Mutating a minibinder against a Flavobacteriaceae WG repeat-containing protein

The target is a WG repeat-containing protein from Flavobacteriaceae.

Target sequence: MMNTNKQEKYDEITDFHKGFACVRQGDKWGYINEKGTLITPIKYDFVYDFFQGVAMVRIGAQYGLIDTSGKEITPVKYDLIDDNDFYNHRPAAALLNGKWGFINEKGEEVIPFIYEDTTYFHKDYVAVKKDGKWGFINQKGEQIIPFLYDDASYFTEGLALVKKGDKYGYINDKNETVFPFIYDDGALFENGKAWVQIGDKQFEISR

Starting minibinder: MSRWNQMPAAPGEANVRFRVEPTDPQHANVYVRRGDRLYVFDVELEAYRELFVSGELTVDALEKVSGSVTELN

A model of the two together, with the target as the first chain:
């Protein structure tokens, strides 16, 4: 063994990113600042690196959020937190007792945990599933598109790919059909165009 | 745990979906489905997050930042 006890303060230390590093002792993790000061106890079963002032932590099979002072801004109680939306300052999807809801970066449950499934926010809207059908809500949880669809994506360039029966089509944010429900699959609109599929044929449509 | 989400399709492909699974505090696997084909990109978590935030998360961008790409099936 080449090391000595004086340098084995932790079993693992990550690189510092944005002023913090993750440290492991035994099977538990915590965080240190650049001065080497613990900002959390070493008590988490897993930790994620900080991004934009928030980090996700896990104890057992449940997740929570902390801030850069090491304060738990949510309890460690969620079965899943999908924190990607935080990085665009939007509520993040979280799973609790088999239902999806949304929490903000302050740890507030801003959209009730009543949904069977969800996509990601894209700007103002997110697709959610209730009673077996997809619709869209805004960041306050208000309905934008009724729960009518068998599948949904999210709005890009004012259009969303949605499914009715076994075919996809594209709607706008007023629930008007812009491209008919004839596609077996499709892509998001980018630069006024989207790839779609009918049978084995893939081709591009333009708006 | 992760949900499949749609990402901009590469030229010549109709639909590409992805999901992310962290592997340690600073790294993740990004799984990408292209029809029936499944690919895994090993990336730094920060690089993935920056692509996601910027709206530039594409297959081509993942290829440029990944340490490895493996086709599964």
């Amino acid at each position: 063994m080449m090391n000595t006890n004086k340098q084995e303060k932790y079993d693992e230390i990550t690189d510092f990113h944005k002023g913090f590093a993750c440290v492991r002792q035994g099977d538990k993790w915590g965080y240190i600042n650049e001065k080497g000061t613990l900002i959390t106890p070493i008590k988490y079963d897993f930790v994620y690196d900080f991004f934009q002032g928030v980090a996700m932590v896990r104890i057992g099979a449940q997740y929570g959020l902390i801030d850069t002072s090491g304060k738990e801004i949510t309890p460690v109680k969620y079965d899943l937190i999908d924190d990607n939306d935080f990085y665009n300052h939007r509520p993040a999807a979280a799973l609790l007792n088999g239902k999806w809801g949304f929490i903000n970066e302050k740890g507030e449950e801003v959209i009730p945990f009543i949904y069977e499934d969800t996509t990601y926010f894209h700007k103002d809207y997110v697709a959610v599933k209730k009673d077996g059908k997809w619709g869209f809500i805004n960041q306050k949880g208000e309905q934008i598109i009724p729960f009518l669809y068998d599948d949904a994506s999210y709005f890009t360039e004012g259009l969303a790919l949605v499914k009715k029966g076994d075919k996809y089509g594209y709607i706008n944010d007023k629930n008007e059909t812009v491209f008919p429900f004839i596609y077996d699959d499709g892509a998001l609109f980018e630069n006024g165009k989207a790839w779609v599929q009918i049978g084995d044929k893939q081709f591009e449509i333009s708006r | 745990m992760s949900r499949w989400n749609q990402m901009p399709a590469a030229p010549g492909e109709a639909n590409v979906r992805f999901r992310v699974e962290p592997t340690d505090p600073q790294h993740a696997n990004v799984y990408v489905r292209r029809g029936d084909r499944l690919y895994v990109f090993d990336v730094e978590l920060e690089a993935y997050r920056e692509l996601f935030v910027s709206g530039e998360l594409t297959v081509d961008a993942l290829e440029k930042v990944s340490g490895s790409v493996t086709e599964l099936n």

All structures and binding effects here are computed estimates, and none has been tested experimentally.

Changing the binder's G to I at position 12 and P to I at position 25 is predicted to reduce affinity sharply. The variant cannot be placed reliably on the target, so the starting design stays. G12 hardly meets the target, whereas the loop residue P25 nestles against the target's T14, C22, W29, F46 and V47 and shares a backbone hydrogen bond with its D49. Branched isoleucine may fit there poorly, though losing a flexible glycine could also matter.

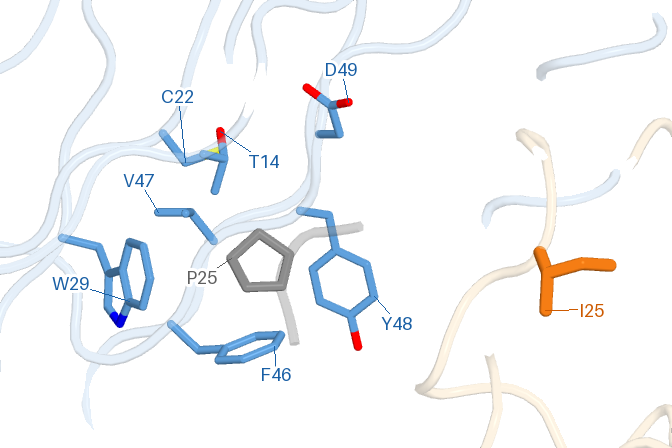
P to I at position 25, overlaid on the earlier pose near target W29, F46 and V47, with the old side chain gray, the new one orange and target residues blue. In every panel, a dashed line is a polar contact in that particular model; the discussion ignores those that don't recur across predictions.

With R to M at position 3 and E to Q at position 13, predicted binding is worse. The binder's R3 forms a salt bridge with target D82, lies against W100 and Y120, and hydrogen bonds to the backbone of T118 and T119. Methionine offers length without charge, losing those polar bonds and the aromatic contacts. Position 13 only grazes the target either way, making R3 the likelier explanation.

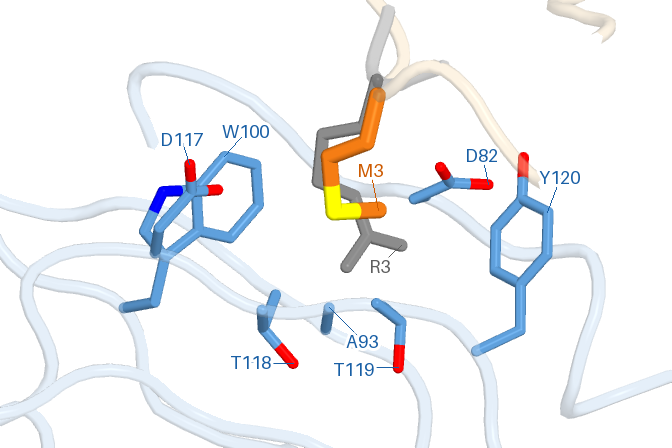
R to M at position 3, beside target D82, W100 and Y120.

The expected outcome of Q to R at position 6 and V to A at position 53 is a gain in binding. The binder's R6 keeps glutamine's hydrogen bond to the backbone of target G186 and adds a salt bridge with D185, although contacts with Y154 and L188 drop away. On the helix, A53 retains target Y87 but gives up F51. The new charge pair plausibly drives the gain, though neither mutation is tried alone. Both carry forward into the best design so far.

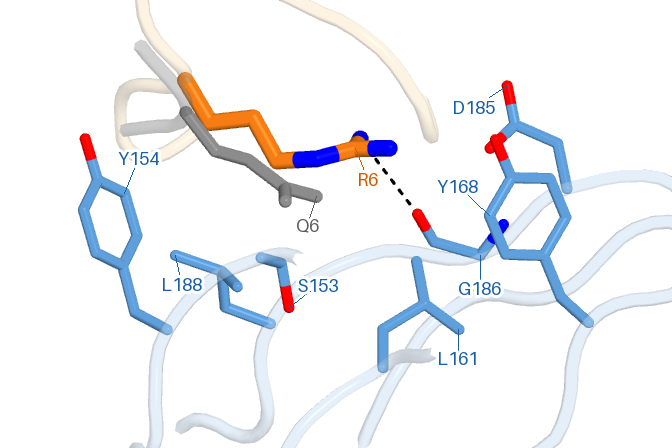
Q to R at position 6, near target D185 and G186.

The variant with S to E at position 2 and P to A at position 25 is predicted to be strongly affinity-lowering. The binder's A25 keeps the backbone bond to target D49 but loses proline's snug fit against W29 and its neighbors. Since both larger and smaller replacements accompany large losses, the ring's shape or rigidity probably matters. The binder also loses S2's hydrogen bond to target Y120.

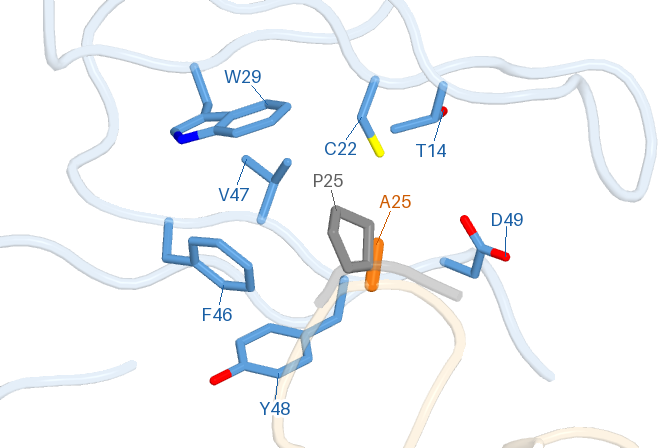
P to A at position 25, among target C22, W29 and V47.

Compared with the best design so far, R to Y at position 3 with Q to R at position 26 is predicted to weaken binding. The binder's Y3 touches only target W100, abandoning arginine's salt bridge and hydrogen bonds. In another binder loop, Q26 hydrogen bonds to target T14, D15, H17 and D49. R26 preserves much of this, dropping the H17 bond and pairing with D49 through a salt bridge.

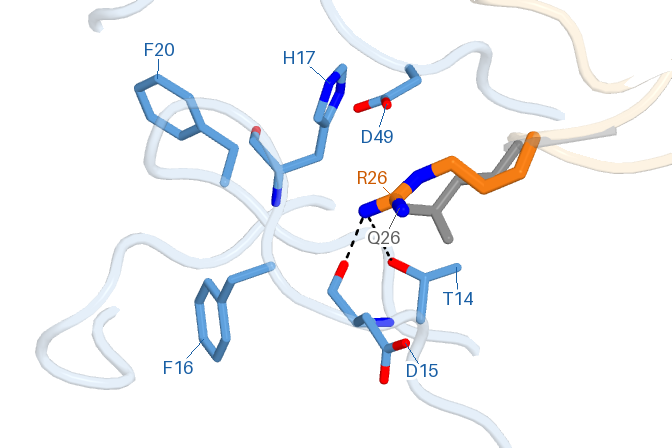
Q to R at position 26, near target T14, H17 and D49.

Under Q to R at position 26 and E to S at position 46, modeled binding is essentially unaffected, and neither mutation is kept. R26 makes the same trade as before, while the binder's position 46 only brushes target H17 with either side chain. Arginine thus seems tolerable at 26, which points to losing R3 as the previous variant's main problem.

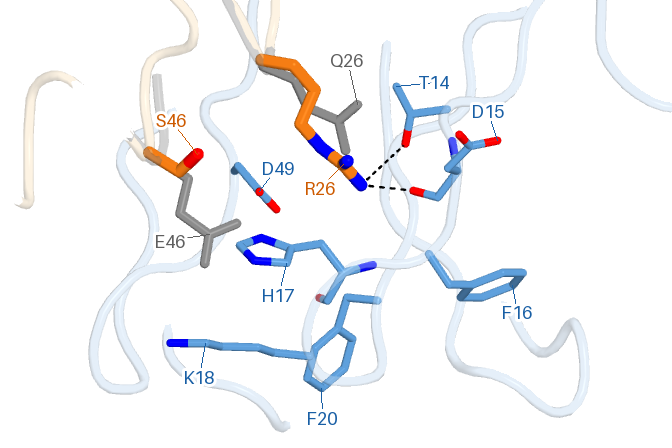
Q to R at position 26 and E to S at position 46, with target H17, K18 and D49.

S to P at position 2 with F to L at position 52 gives a predicted loss of binding. The binder's F52 rests against target N84, Y87 and Y120, and the smaller leucine no longer reaches Y87. Proline removes serine's bond to target Y120, and the neighboring binder residue R3 loses some contacts too, so either mutation could be responsible.

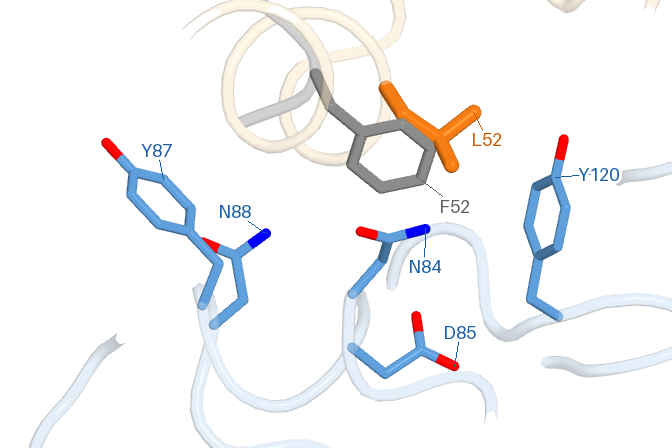
F to L at position 52, near target N84, Y87 and Y120.

The variant with F to Y at position 18 and D to E at position 24 comes out as affinity-preserving in the model and is not adopted. Either ring at binder position 18 only skims target Y120. The binder's E24 approaches the similarly charged target E12, with no evident net cost. Both are conservative changes at the interface's fringe.

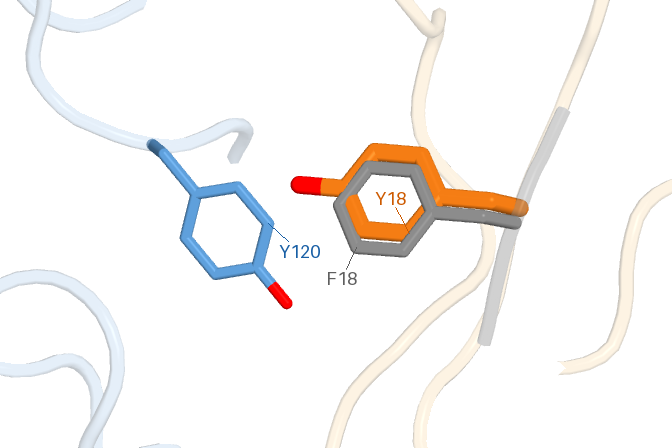
F to Y at position 18, beside target Y120.

R to D at position 3 together with L to E at position 45 is predicted to reduce affinity greatly. The binder's D3 makes no lasting contact, as might be expected of a short acid replacing the partner of target D82. Binder position 45 scarcely touches target Y48 before or after, but a charge there might disturb the binder's own fold. Both backbone bonds to target D49, from binder P25 and R49, also disappear.

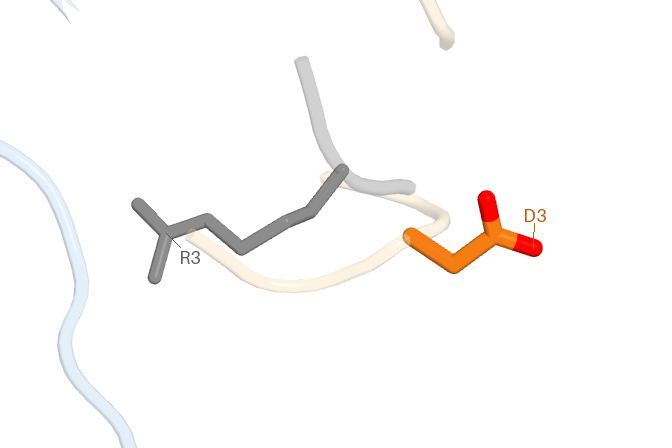
R to D at position 3, with the earlier binder overlaid on the new pose and no target residue close enough to draw.

With S to D at position 2 and R to F at position 49, computed binding is worse. The binder's helical R49 lies against target F51 and Y87 while hydrogen bonding to Y87 and the backbone of D49. Phenylalanine keeps the aromatic contacts and adds target N84, but cannot form those bonds. The binder's S2 bond to target Y120 is lost as well, so the cost may be shared.

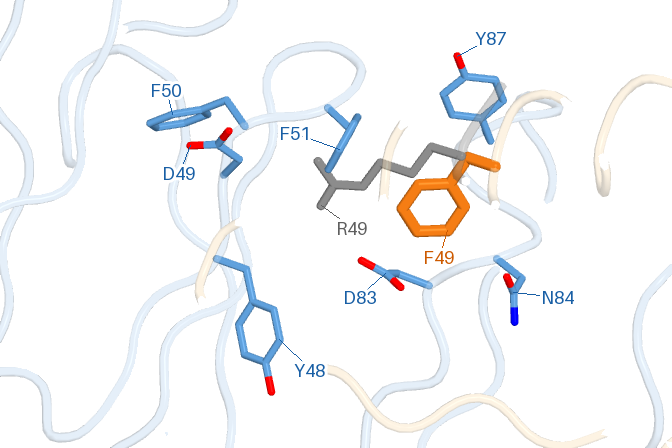
R to F at position 49, near target D49, F51 and Y87.

The predicted result of E to Y at position 46 and R to E at position 49 is a loss of binding. The binder's Y46 gains contact with target H17. Its E49 still touches target F51 and bonds to Y87, but loses the bond to the D49 backbone. Both replacements of R49 forfeit that bond and the positive charge, suggesting that this acidic neighborhood suits arginine.

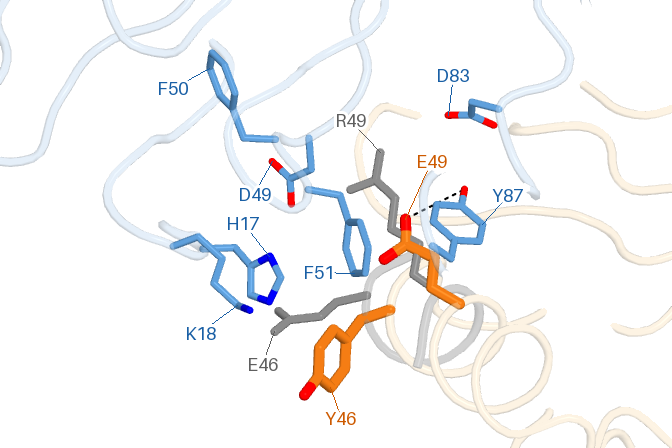
E to Y at position 46 and R to E at position 49, with target H17, D49, F51 and Y87.

The variant with E to N at position 13 and L to A at position 45 is modeled as severely affinity-lowering, with no trustworthy binding arrangement. Neither original residue does much at the interface, so contacts do not explain this. Both L45 replacements accompany large losses, hinting that leucine supports the binder's fold.

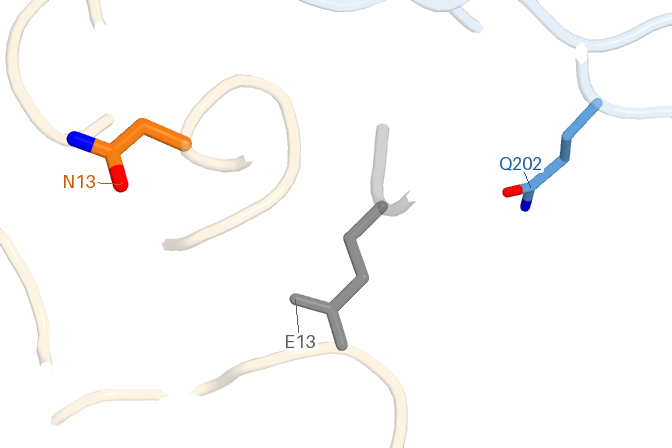
E to N at position 13, overlaid on the earlier pose beside target Q202.

A to V at position 14 with S to R at position 54 is predicted to enhance affinity. The binder's A14 contacts only target G186, while valine also reaches D185, W195, V196 and Q197, apparently filling spare room. Nearby, binder R6 gains contacts with target Y154 and L161, and binder N15 regains a hydrogen bond to target D185. Position 54 has no stable contact either way, so valine is the likelier contributor, though arginine's charge could help. Both mutations join the best design so far.

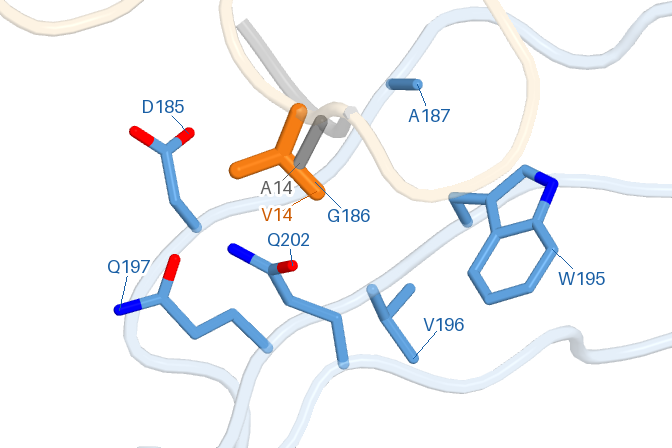
A to V at position 14, near target D185, W195 and V196.

Under N to H at position 15 and P to R at position 25, predicted binding is far worse, and the model finds no dependable placement. The mutations remove the binder asparagine that bonds to target D185 and put a long, charged side chain where proline meets a largely nonpolar patch. This fits the other P25 results, although histidine may contribute.

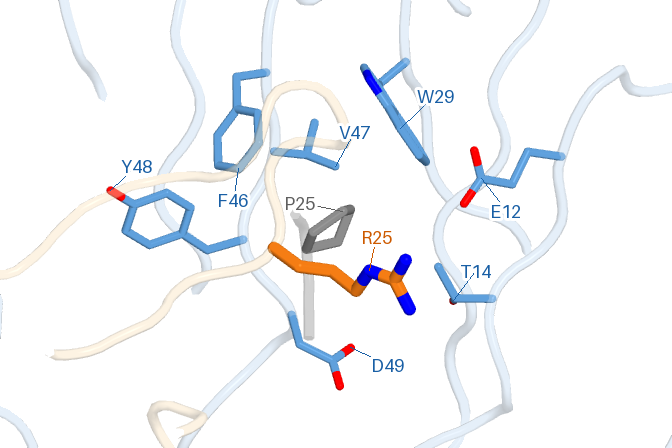
P to R at position 25, overlaid on the earlier pose near target W29, F46 and V47.

R to N at position 6 with P to R at position 11 brings a large predicted loss of binding. The binder's N6 retains only a backbone bond to target Y154, losing the D185 salt bridge, the G186 bond and contact with L161 and L188. Its R11 largely gives up proline's contact with target W195. This is consistent with position 6 needing reach and positive charge, though the two effects cannot be separated.

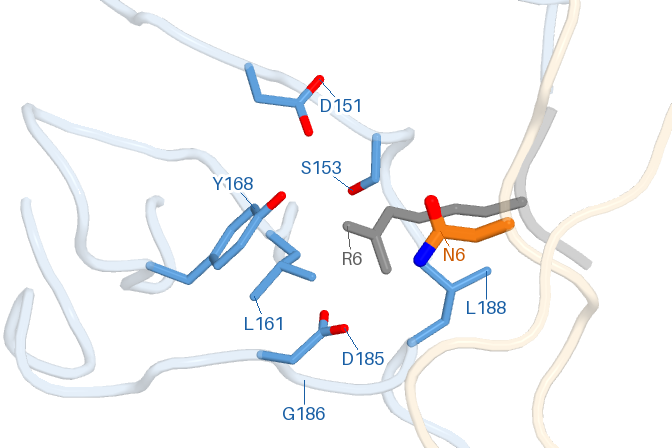
R to N at position 6, near target L161, D185 and L188.

The variant with N to Q at position 5 and F to L at position 52 is predicted to be affinity-lowering. The binder's Q5 keeps target Y120 and adds T119 and a bond to the T118 backbone. Its L52, however, holds only target N84, and binder Y48 and R49 also lose target Y87. Both leucine variants lose ground, suggesting that the aromatic ring helps seat the helix.

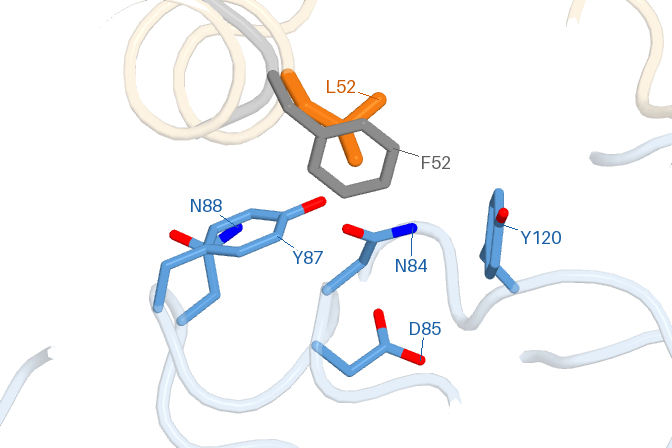
F to L at position 52, beside target N84, Y87 and Y120.

The best design overall carries Q to R at position 6, A to V at position 14, V to A at position 53 and S to R at position 54. It is predicted to bind far better than the start, with a confidently modeled interface.

Final sequence: MSRWNRMPAAPGEVNVRFRVEPTDPQHANVYVRRGDRLYVFDVELEAYRELFARGELTVDALEKVSGSVTELN

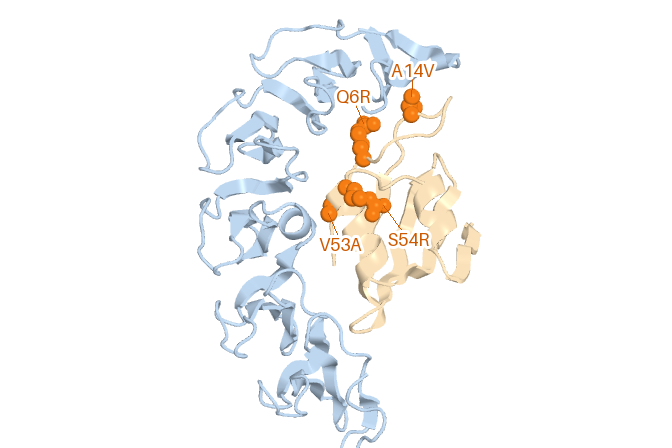
The final complex, with the target pale blue, the binder pale orange and side chains that differ from the start as orange spheres.

For this target, the predictions favor arginines that combine charge, reach and hydrogen bonding: binder R3 at target D82, R6 at D185, and R49 near D49 and D83. They also favor compact nonpolar residues, with binder P25 against target W29 and V47, and binder V14 against target W195 and V196. Binder position 52 appears to need an aromatic ring between target Y87 and Y120, while position 26 accepts glutamine or arginine beside target D49. Since mutations come in pairs, these assignments are inferences. On that basis, avoid replacing the binder's P25, shortening or neutralizing those three arginines, or shrinking F52, and be wary of changing S2 or L45, however modest their contacts look.